# Editing a nanobody against a bacterial cold shock-like protein

Target, a bacterial cold shock-like protein: MLDVLTKQTKSNHMMTGTIKTLTDKGYGFIAREGEAKDLFFHSKELVDVTFEELKIGDVVSFELVQSEKGPAATQVSRA

Starting nanobody, numbered sequentially: QVQLQESGGGSVQAGGSLKLSCAASGRTSSIPVMGWFRQAPGQDREFVATITRSGSTDYADSVKGRFTISRDNAKNTGYLQMNSLKPEDTAVYYCAAGEYDVGAYYEYYDYWGQGTQVTVSS

Modelled complex:
């Protein structure tokens, strides 16, 4: 029961957005349709893609998390 | 290379006010983001407020309504007006600056001041 709920909850939290900013310090920002604020991500949250492979304009899939420091993306991969 | 210098710290009674300043030097253009953090003994560095070059602001919940961040772009100087001070506001206050608004992720700000002590006694 818990395994099924966890799997369904995990897939329902995945979102998409577009890489808007890539800094030379290993972090960037994702633009989301309908959102005025871009979403922070760090390269350590990338899955199956490296920071050097990303380009501005790439479509990515990610999970939105709320941390003590605010919203950020995790589980970031090419969509 | 940007250097940040805080001023305006000191001791005040609970309920009092202080205004902190942060002067940036080493750059003629205005810095995209300026902010304030604080650190009490034995605690991690805590977000206080940020302000962008265009004037957009953000505040920690613990200071909303009591603190006001502002800046003078021509002077490359930021300010933190602190009103209704409480003993729990006692900390070293650090000015931070950078090219991107990374909010409370303090490890990603590019420049830091040496800090100024604020002490609020009951």
């Amino acid at each position: 029961m818990l395994d099924v709920l966890t799997k369904q909850t995990k897939s329902n939290h995945m979102m998409t957005g577009t890489i808007k900013t890539l800094t030379d310090k290993g972090y960037g920002f994702i633009a989301r349709e309908g959102e005025a604020k871009d979403l922070f991500f760090h390269s350590k949250e990338l899955v199956d893609v490296t920071f050097e492979e990303l380009k501005i304009g790439d479509v990515v899939s990610f999970e939105l998390v709320q941390s003590e420091k605010g919203p950020a993306a995790t589980q970031v991969s090419r969509a | 290379q940007v250097q940040l210098q805080e001023s305006g710290g000191g001791s005040v009674q609970a309920g009092g006010s202080l205004k902190l300043s942060c002067a940036a030097s080493g750059r003629t253009s205005s810095i995209p983001v300026m902010g304030w953090f604080r650190q009490a003994p034995g605690q991690d560095r805590e977000f206080v407020a940020t302000i962008t070059r265009s004037g957009s602001t953000d505040y920690a919940d613990s200071v909303k309504g009591r603190f006001t961040i502002s800046r003078d772009n021509a002077k490359n100087t930021g300010y933190l007006q602190m009103n209704s001070l409480k003993p729990e506001d006692t900390a070293v206050y650090y000015c931070a600056a950078g090219e991107y608004d990374v909010g409370a992720y303090y490890e990603y700000y590019d420049y830091w001041g040496q800090g100024t002590q604020v002490t609020v006694s009951s």

All structures and outcomes here are computed predictions, unverified by experiment.

## Tyrosine 105 to alanine

Problem: The binder's Tyr105, in CDR3, rests against target Phe40 and Lys69 and hydrogen-bonds to Ser67 and the Gly70 backbone. Is alanine tolerated without loss of predicted affinity?

Solution: No, predicted affinity falls, and the placement is uncertain. Alanine is probably too short to reach Phe40. The starting nanobody remains the best design so far, the baseline until a mutant beats it.

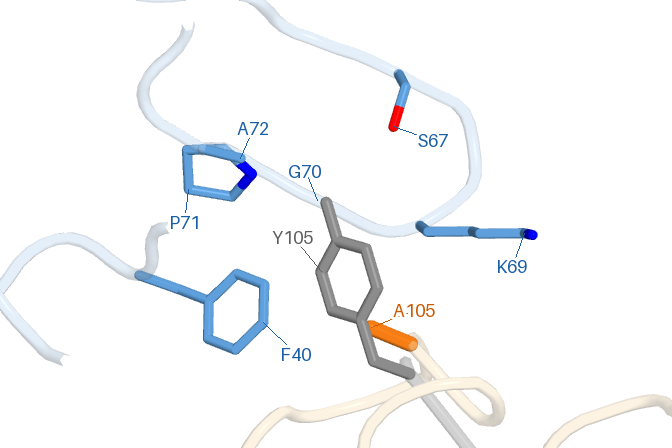
Tyrosine 105 to alanine near target Phe40 and Lys69, with the old side chain gray, the new one orange and target residues blue. Throughout, dashed lines are the polar contacts of just the one model drawn; the text follows the consensus of the predictions, so the two can differ.

## Tyrosine 106 to phenylalanine

Problem: Binder Tyr106 leans on target Lys69. Does phenylalanine help or hurt?

Solution: Neither, as modelled, so tyrosine stays. The hydroxyl may be dispensable, though the mutant's pose is unreliable.

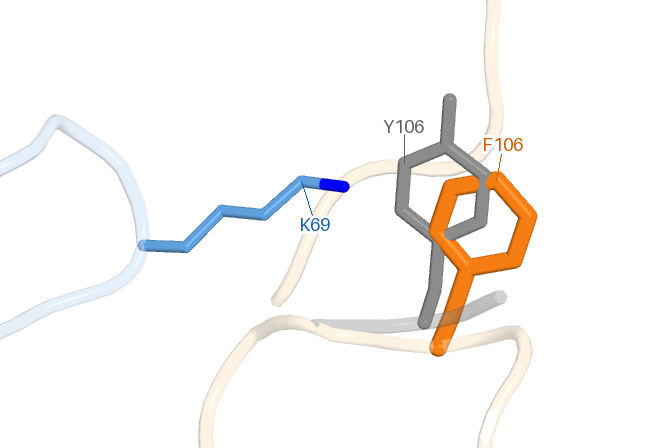
Tyrosine 106 to phenylalanine beside target Lys69.

## Alanine 104 to glycine

Problem: Binder Ala104 also touches target Lys69. Is glycine's effect on affinity positive, negative or null?

Solution: Strongly positive in the prediction, and the edit is kept. Gly104 forms a backbone-to-backbone hydrogen bond with Lys69, although binder Tyr105 loses its bond to target Ser67. Dropping the methyl probably lets the two backbones meet.

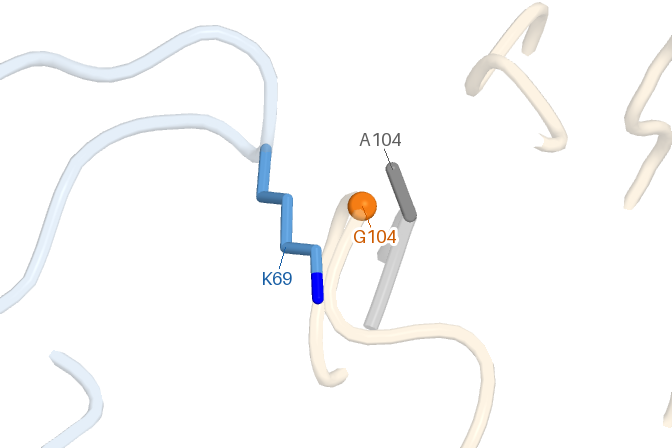
Alanine 104 to glycine beside target Lys69.

## Tyrosine 100 to alanine, valine 102 to isoleucine

Problem: Binder Tyr100 covers target Thr21, Thr23, Tyr27 and Phe29, while binder Val102 touches target Tyr27 and Phe40. Is binding diminished in this double mutant?

Solution: Yes, predicted binding weakens. Ala100 retains only Phe29, Ile102 adds Phe29, and binder Tyr105 regains bonds to target Ser67 and Gly70. The lost ring may outweigh these gains, but the edits are not separated here.

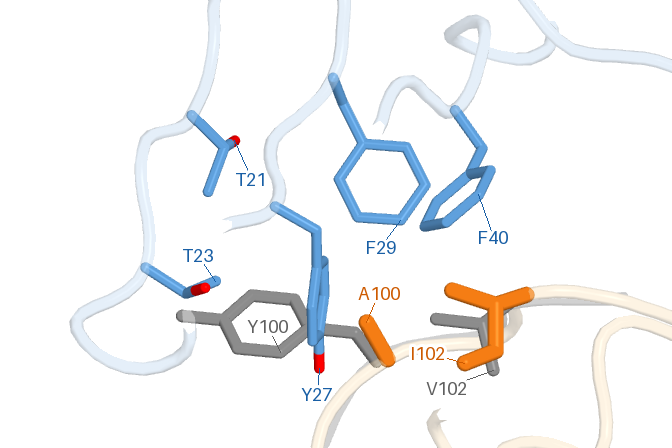
Tyrosine 100 to alanine and valine 102 to isoleucine near target Tyr27, Phe29 and Phe40.

## Glycine 98 to asparagine

Problem: Binder Gly98, in CDR3, has no lasting target contact. Is asparagine tolerated?

Solution: No, computed affinity drops sharply, with no dependable pose. The contacts do not explain why.

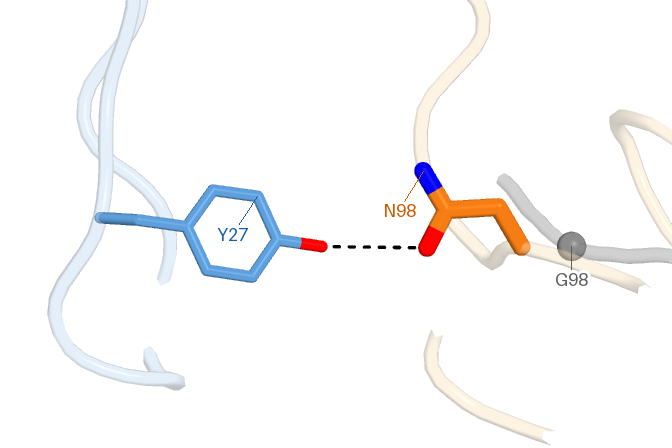
Glycine 98 to asparagine near target Tyr27.

## Proline 32 to asparagine, tyrosine 105 to glutamine

Problem: Binder Pro32, in CDR1, makes no regular target contact, while binder Tyr105 now lies against target Phe40, Lys69 and Ala72. Does the pair help or hurt?

Solution: It helps predicted binding, and both edits are kept. Asn32 still makes no steady contact. Gln105 retains Phe40 and hydrogen-bonds to the Lys69 backbone. Binder Asp58 gains a salt bridge with target Lys37 and binder Tyr106 meets Lys69, while binder Tyr108 loses its hydrogen bond to target His42. Neither edit can be credited alone.

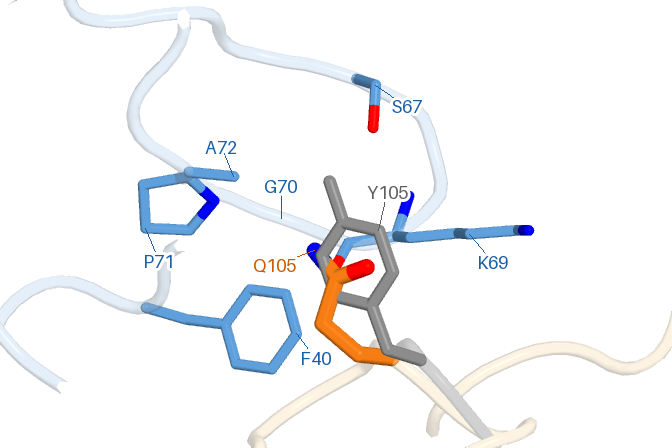
Tyrosine 105 to glutamine near target Phe40, Lys69 and Ala72.

## Valine 102 to leucine

Problem: Binder Val102 sits against Tyr27 and Phe40 on the target's strands. Is leucine's effect positive, negative or null?

Solution: Negative, according to the model. Leu102 adds target Phe29, and a like-charge encounter between binder Asp44 and target Glu68 disappears, so the contacts do not explain the loss. Compact valine may simply fit better.

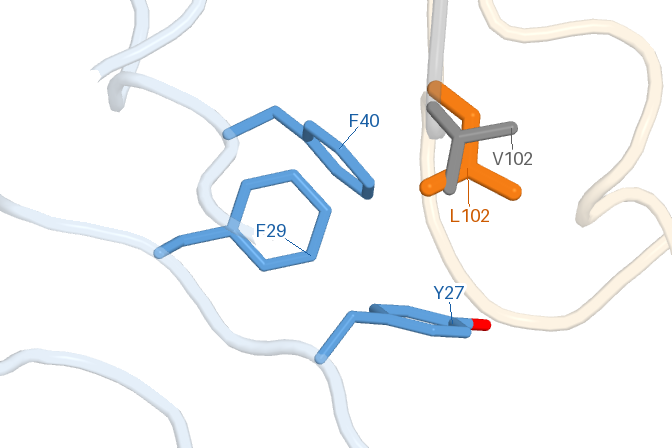
Valine 102 to leucine among target Tyr27, Phe29 and Phe40.

## Glutamine 105 to glutamate

Problem: Binder Gln105 touches target Phe40 and bonds to the Lys69 backbone. Does glutamate diminish binding?

Solution: Yes, predicted binding is much weaker. Glu105 touches both residues but loses the hydrogen bond, probably because a carboxylate cannot donate one as an amide can. Binder Asp44 again parts from target Glu68, without rescuing the mutant.

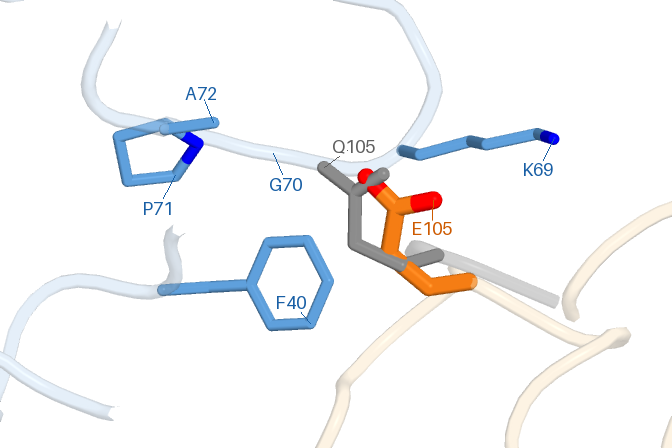
Glutamine 105 to glutamate near target Phe40 and Lys69.

## Glutamate 107 to methionine

Problem: Binder Glu107 forms a salt bridge with target Lys69. Is methionine tolerated?

Solution: No, expected affinity falls steeply, and the pose is doubtful. Uncharged methionine cannot form the salt bridge, which likely helps anchor this target loop.

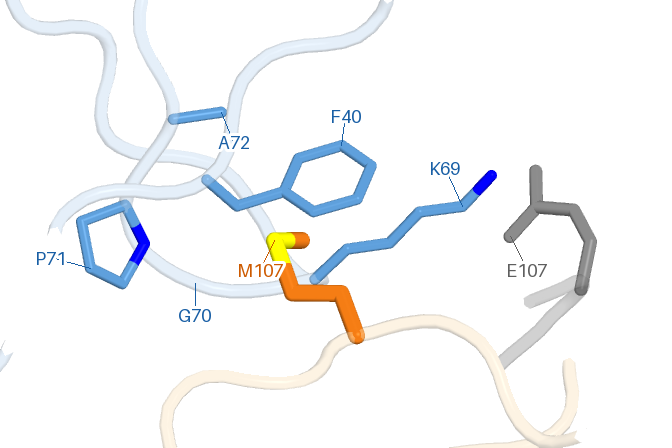
Glutamate 107 to methionine, laid onto the earlier design's pose, near target Phe40 and Lys69.

## Threonine 57 to leucine

Problem: Binder Thr57, in CDR2, only grazes target Lys37. Does leucine help or hurt?

Solution: Neither, in the prediction, so threonine stays. Leu57 makes no persistent contact, suggesting a peripheral position.

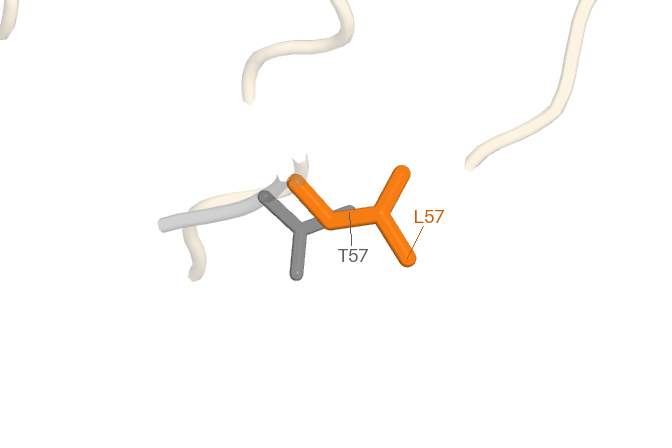
Threonine 57 to leucine, with no target residue close enough to draw.

## Tyrosine 100 to alanine

Problem: Binder Tyr100 still spans target Thr21, Thr23, Tyr27 and Phe29. Is the effect of alanine alone positive, negative or null?

Solution: Strongly negative, as computed, with no trustworthy pose. A methyl group presumably cannot replace a ring across this broad patch.

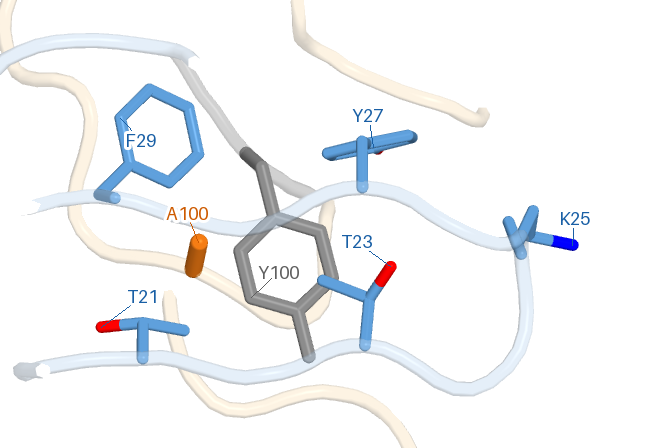
Tyrosine 100 to alanine near target Thr21, Thr23, Tyr27 and Phe29.

## Glycine 98 to asparagine, with Asn32 and Gln105 present

Problem: Binder Gly98 still has no stable target contact. Does asparagine diminish binding in this background?

Solution: No, predicted binding improves, and the edit is kept. Asn98 hydrogen-bonds to target Tyr27. The same edit did badly before the binder carried Asn32 and Gln105, so one or both may position the loop to use it.

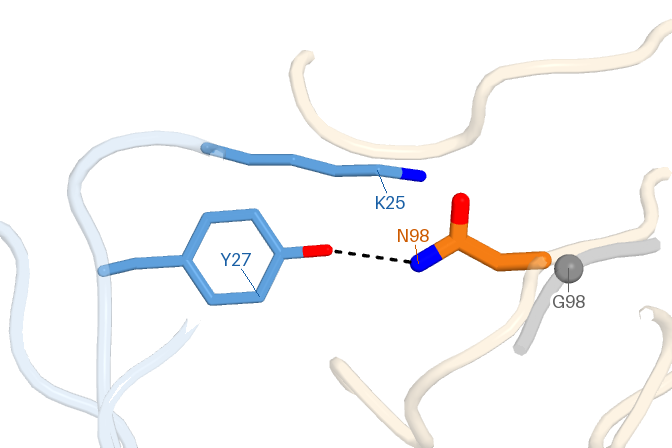
Glycine 98 to asparagine near target Lys25 and Tyr27.

## Tyrosine 100 to threonine

Problem: Binder Tyr100 lies across target Thr21, Thr23, Tyr27 and Phe29. Is threonine tolerated?

Solution: No, much of the predicted affinity is lost. Thr100 keeps the aromatic neighbours but misses both target threonines, suggesting that a hydroxyl cannot make up for lost reach.

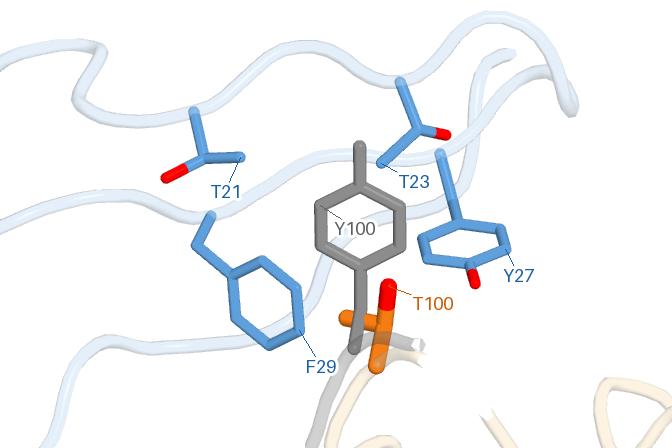
Tyrosine 100 to threonine near target Thr21, Thr23, Tyr27 and Phe29.

## Asparagine 98 to threonine

Problem: Binder Asn98 hydrogen-bonds to target Tyr27. Does threonine help or hurt?

Solution: It hurts modelled binding badly and leaves the placement unclear. Shorter, branched threonine may be unable to reproduce the amide's bond.

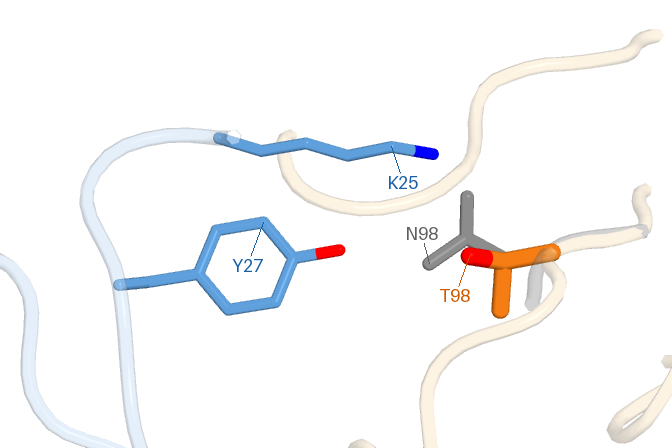
Asparagine 98 to threonine, laid onto the earlier design's pose, near target Lys25 and Tyr27.

## Glycine 104 to tyrosine

Problem: Binder Gly104 pairs its backbone with that of target Lys69. Is tyrosine's effect positive, negative or null?

Solution: The predicted effect is strongly negative. Tyr104 touches target Lys69, Gly70 and Pro71 and bonds to the Pro71 backbone. However, Lys69 loses its hydrogen bonds to binder positions 104 and 105 and its contact with Tyr106, and binder Asp58 releases target Lys37. Even alanine trailed glycine, so any side chain here probably obstructs the close fit.

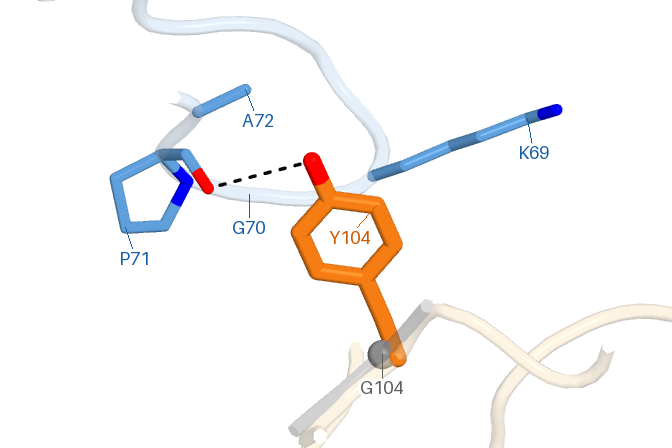
Glycine 104 to tyrosine beside target Lys69, Gly70 and Pro71.

## Tyrosine 108 to arginine

Problem: Binder Tyr108 nestles against target Tyr27, Phe40 and His42. Does arginine diminish binding?

Solution: Yes, predicted binding falls greatly, and the pose is uncertain. A flexible, charged chain probably suits this cluster of rings less well than tyrosine.

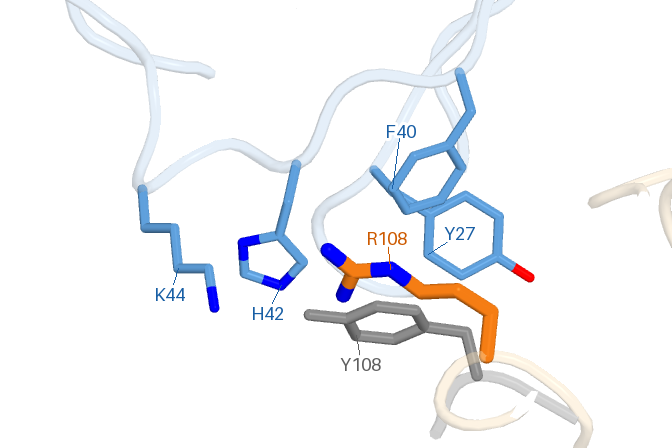
Tyrosine 108 to arginine, laid onto the earlier design's pose, near target Tyr27, Phe40 and His42.

## Tyrosine 100 to proline

Problem: Binder Tyr100 contacts target Thr21, Thr23, Tyr27 and Phe29. Is proline tolerated?

Solution: No, computed affinity is far lower. The binder adopts a different pose, with Pro100 touching only Thr23 and Tyr27. Like alanine and threonine, proline seems too small, and it may also distort the loop.

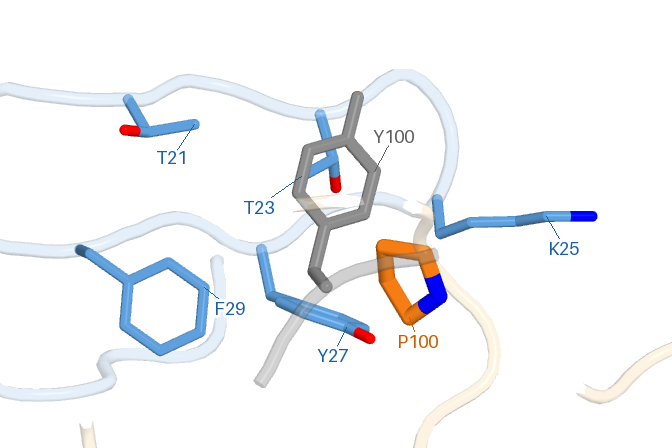
Tyrosine 100 to proline near target Thr21, Thr23, Tyr27 and Phe29.

## Tyrosine 108 to phenylalanine, aspartate 110 to arginine

Problem: Binder Tyr108 touches target Tyr27, Phe40 and His42, and binder Asp110 forms a salt bridge with target Lys25. Does the pair help or hurt?

Solution: It severely hurts predicted binding, and no reliable pose emerges. Reversing the charge opposite Lys25 is a plausible cause, but the missing hydroxyl could also matter.

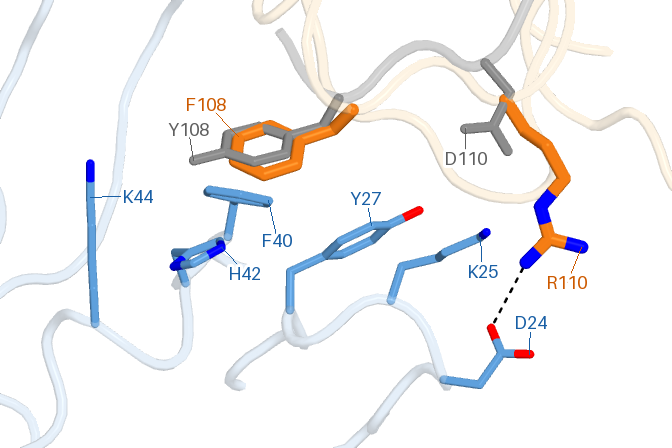
Tyrosine 108 to phenylalanine and aspartate 110 to arginine near target Lys25, Tyr27, Phe40 and His42.

## What this target wants from a binder

The best design overall carries proline 32 to asparagine, glycine 98 to asparagine, alanine 104 to glycine and tyrosine 105 to glutamine. Its modelled interface is confident, and its predicted binding is far better than the start's.

Final nanobody: QVQLQESGGGSVQAGGSLKLSCAASGRTSSINVMGWFRQAPGQDREFVATITRSGSTDYADSVKGRFTISRDNAKNTGYLQMNSLKPEDTAVYYCAANEYDVGGQYEYYDYWGQGTQVTVSS

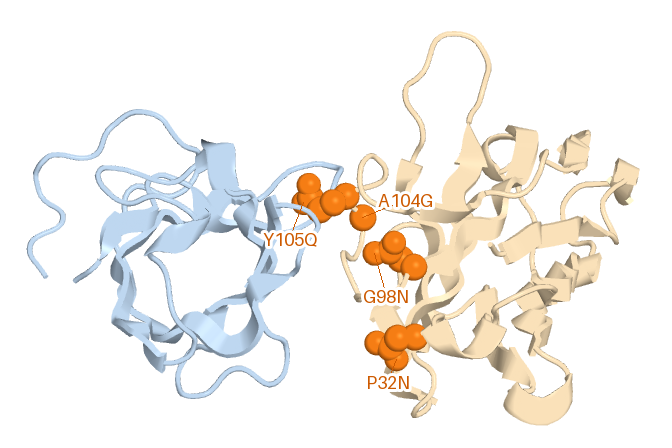
The final complex, with the target pale blue, the binder pale orange and side chains that differ from the start as orange spheres.

CDR3 carries most of the interface. Against the target's aromatic face of Tyr27, Phe29 and Phe40, the predictions favor large rings at binder positions 100 and 108 and compact valine at 102. They favor Asn98 for bonding to target Tyr27, but only in the background containing Asn32 and Gln105.

Around target Lys69, they favor binder glycine at 104, a neutral amide at 105 and an acid at 107, with Tyr106 alongside. Binder Asp58 and Asp110 pair with target Lys37 and Lys25, though neither was edited alone.

The predictions argue against shrinking binder position 100, enlarging 102 or 104, placing a negative charge at 105 or arginine at 108, and removing the charge at 107. Extra contacts are not enough: against this target, close backbone pairing and well-matched side chains appear to matter more.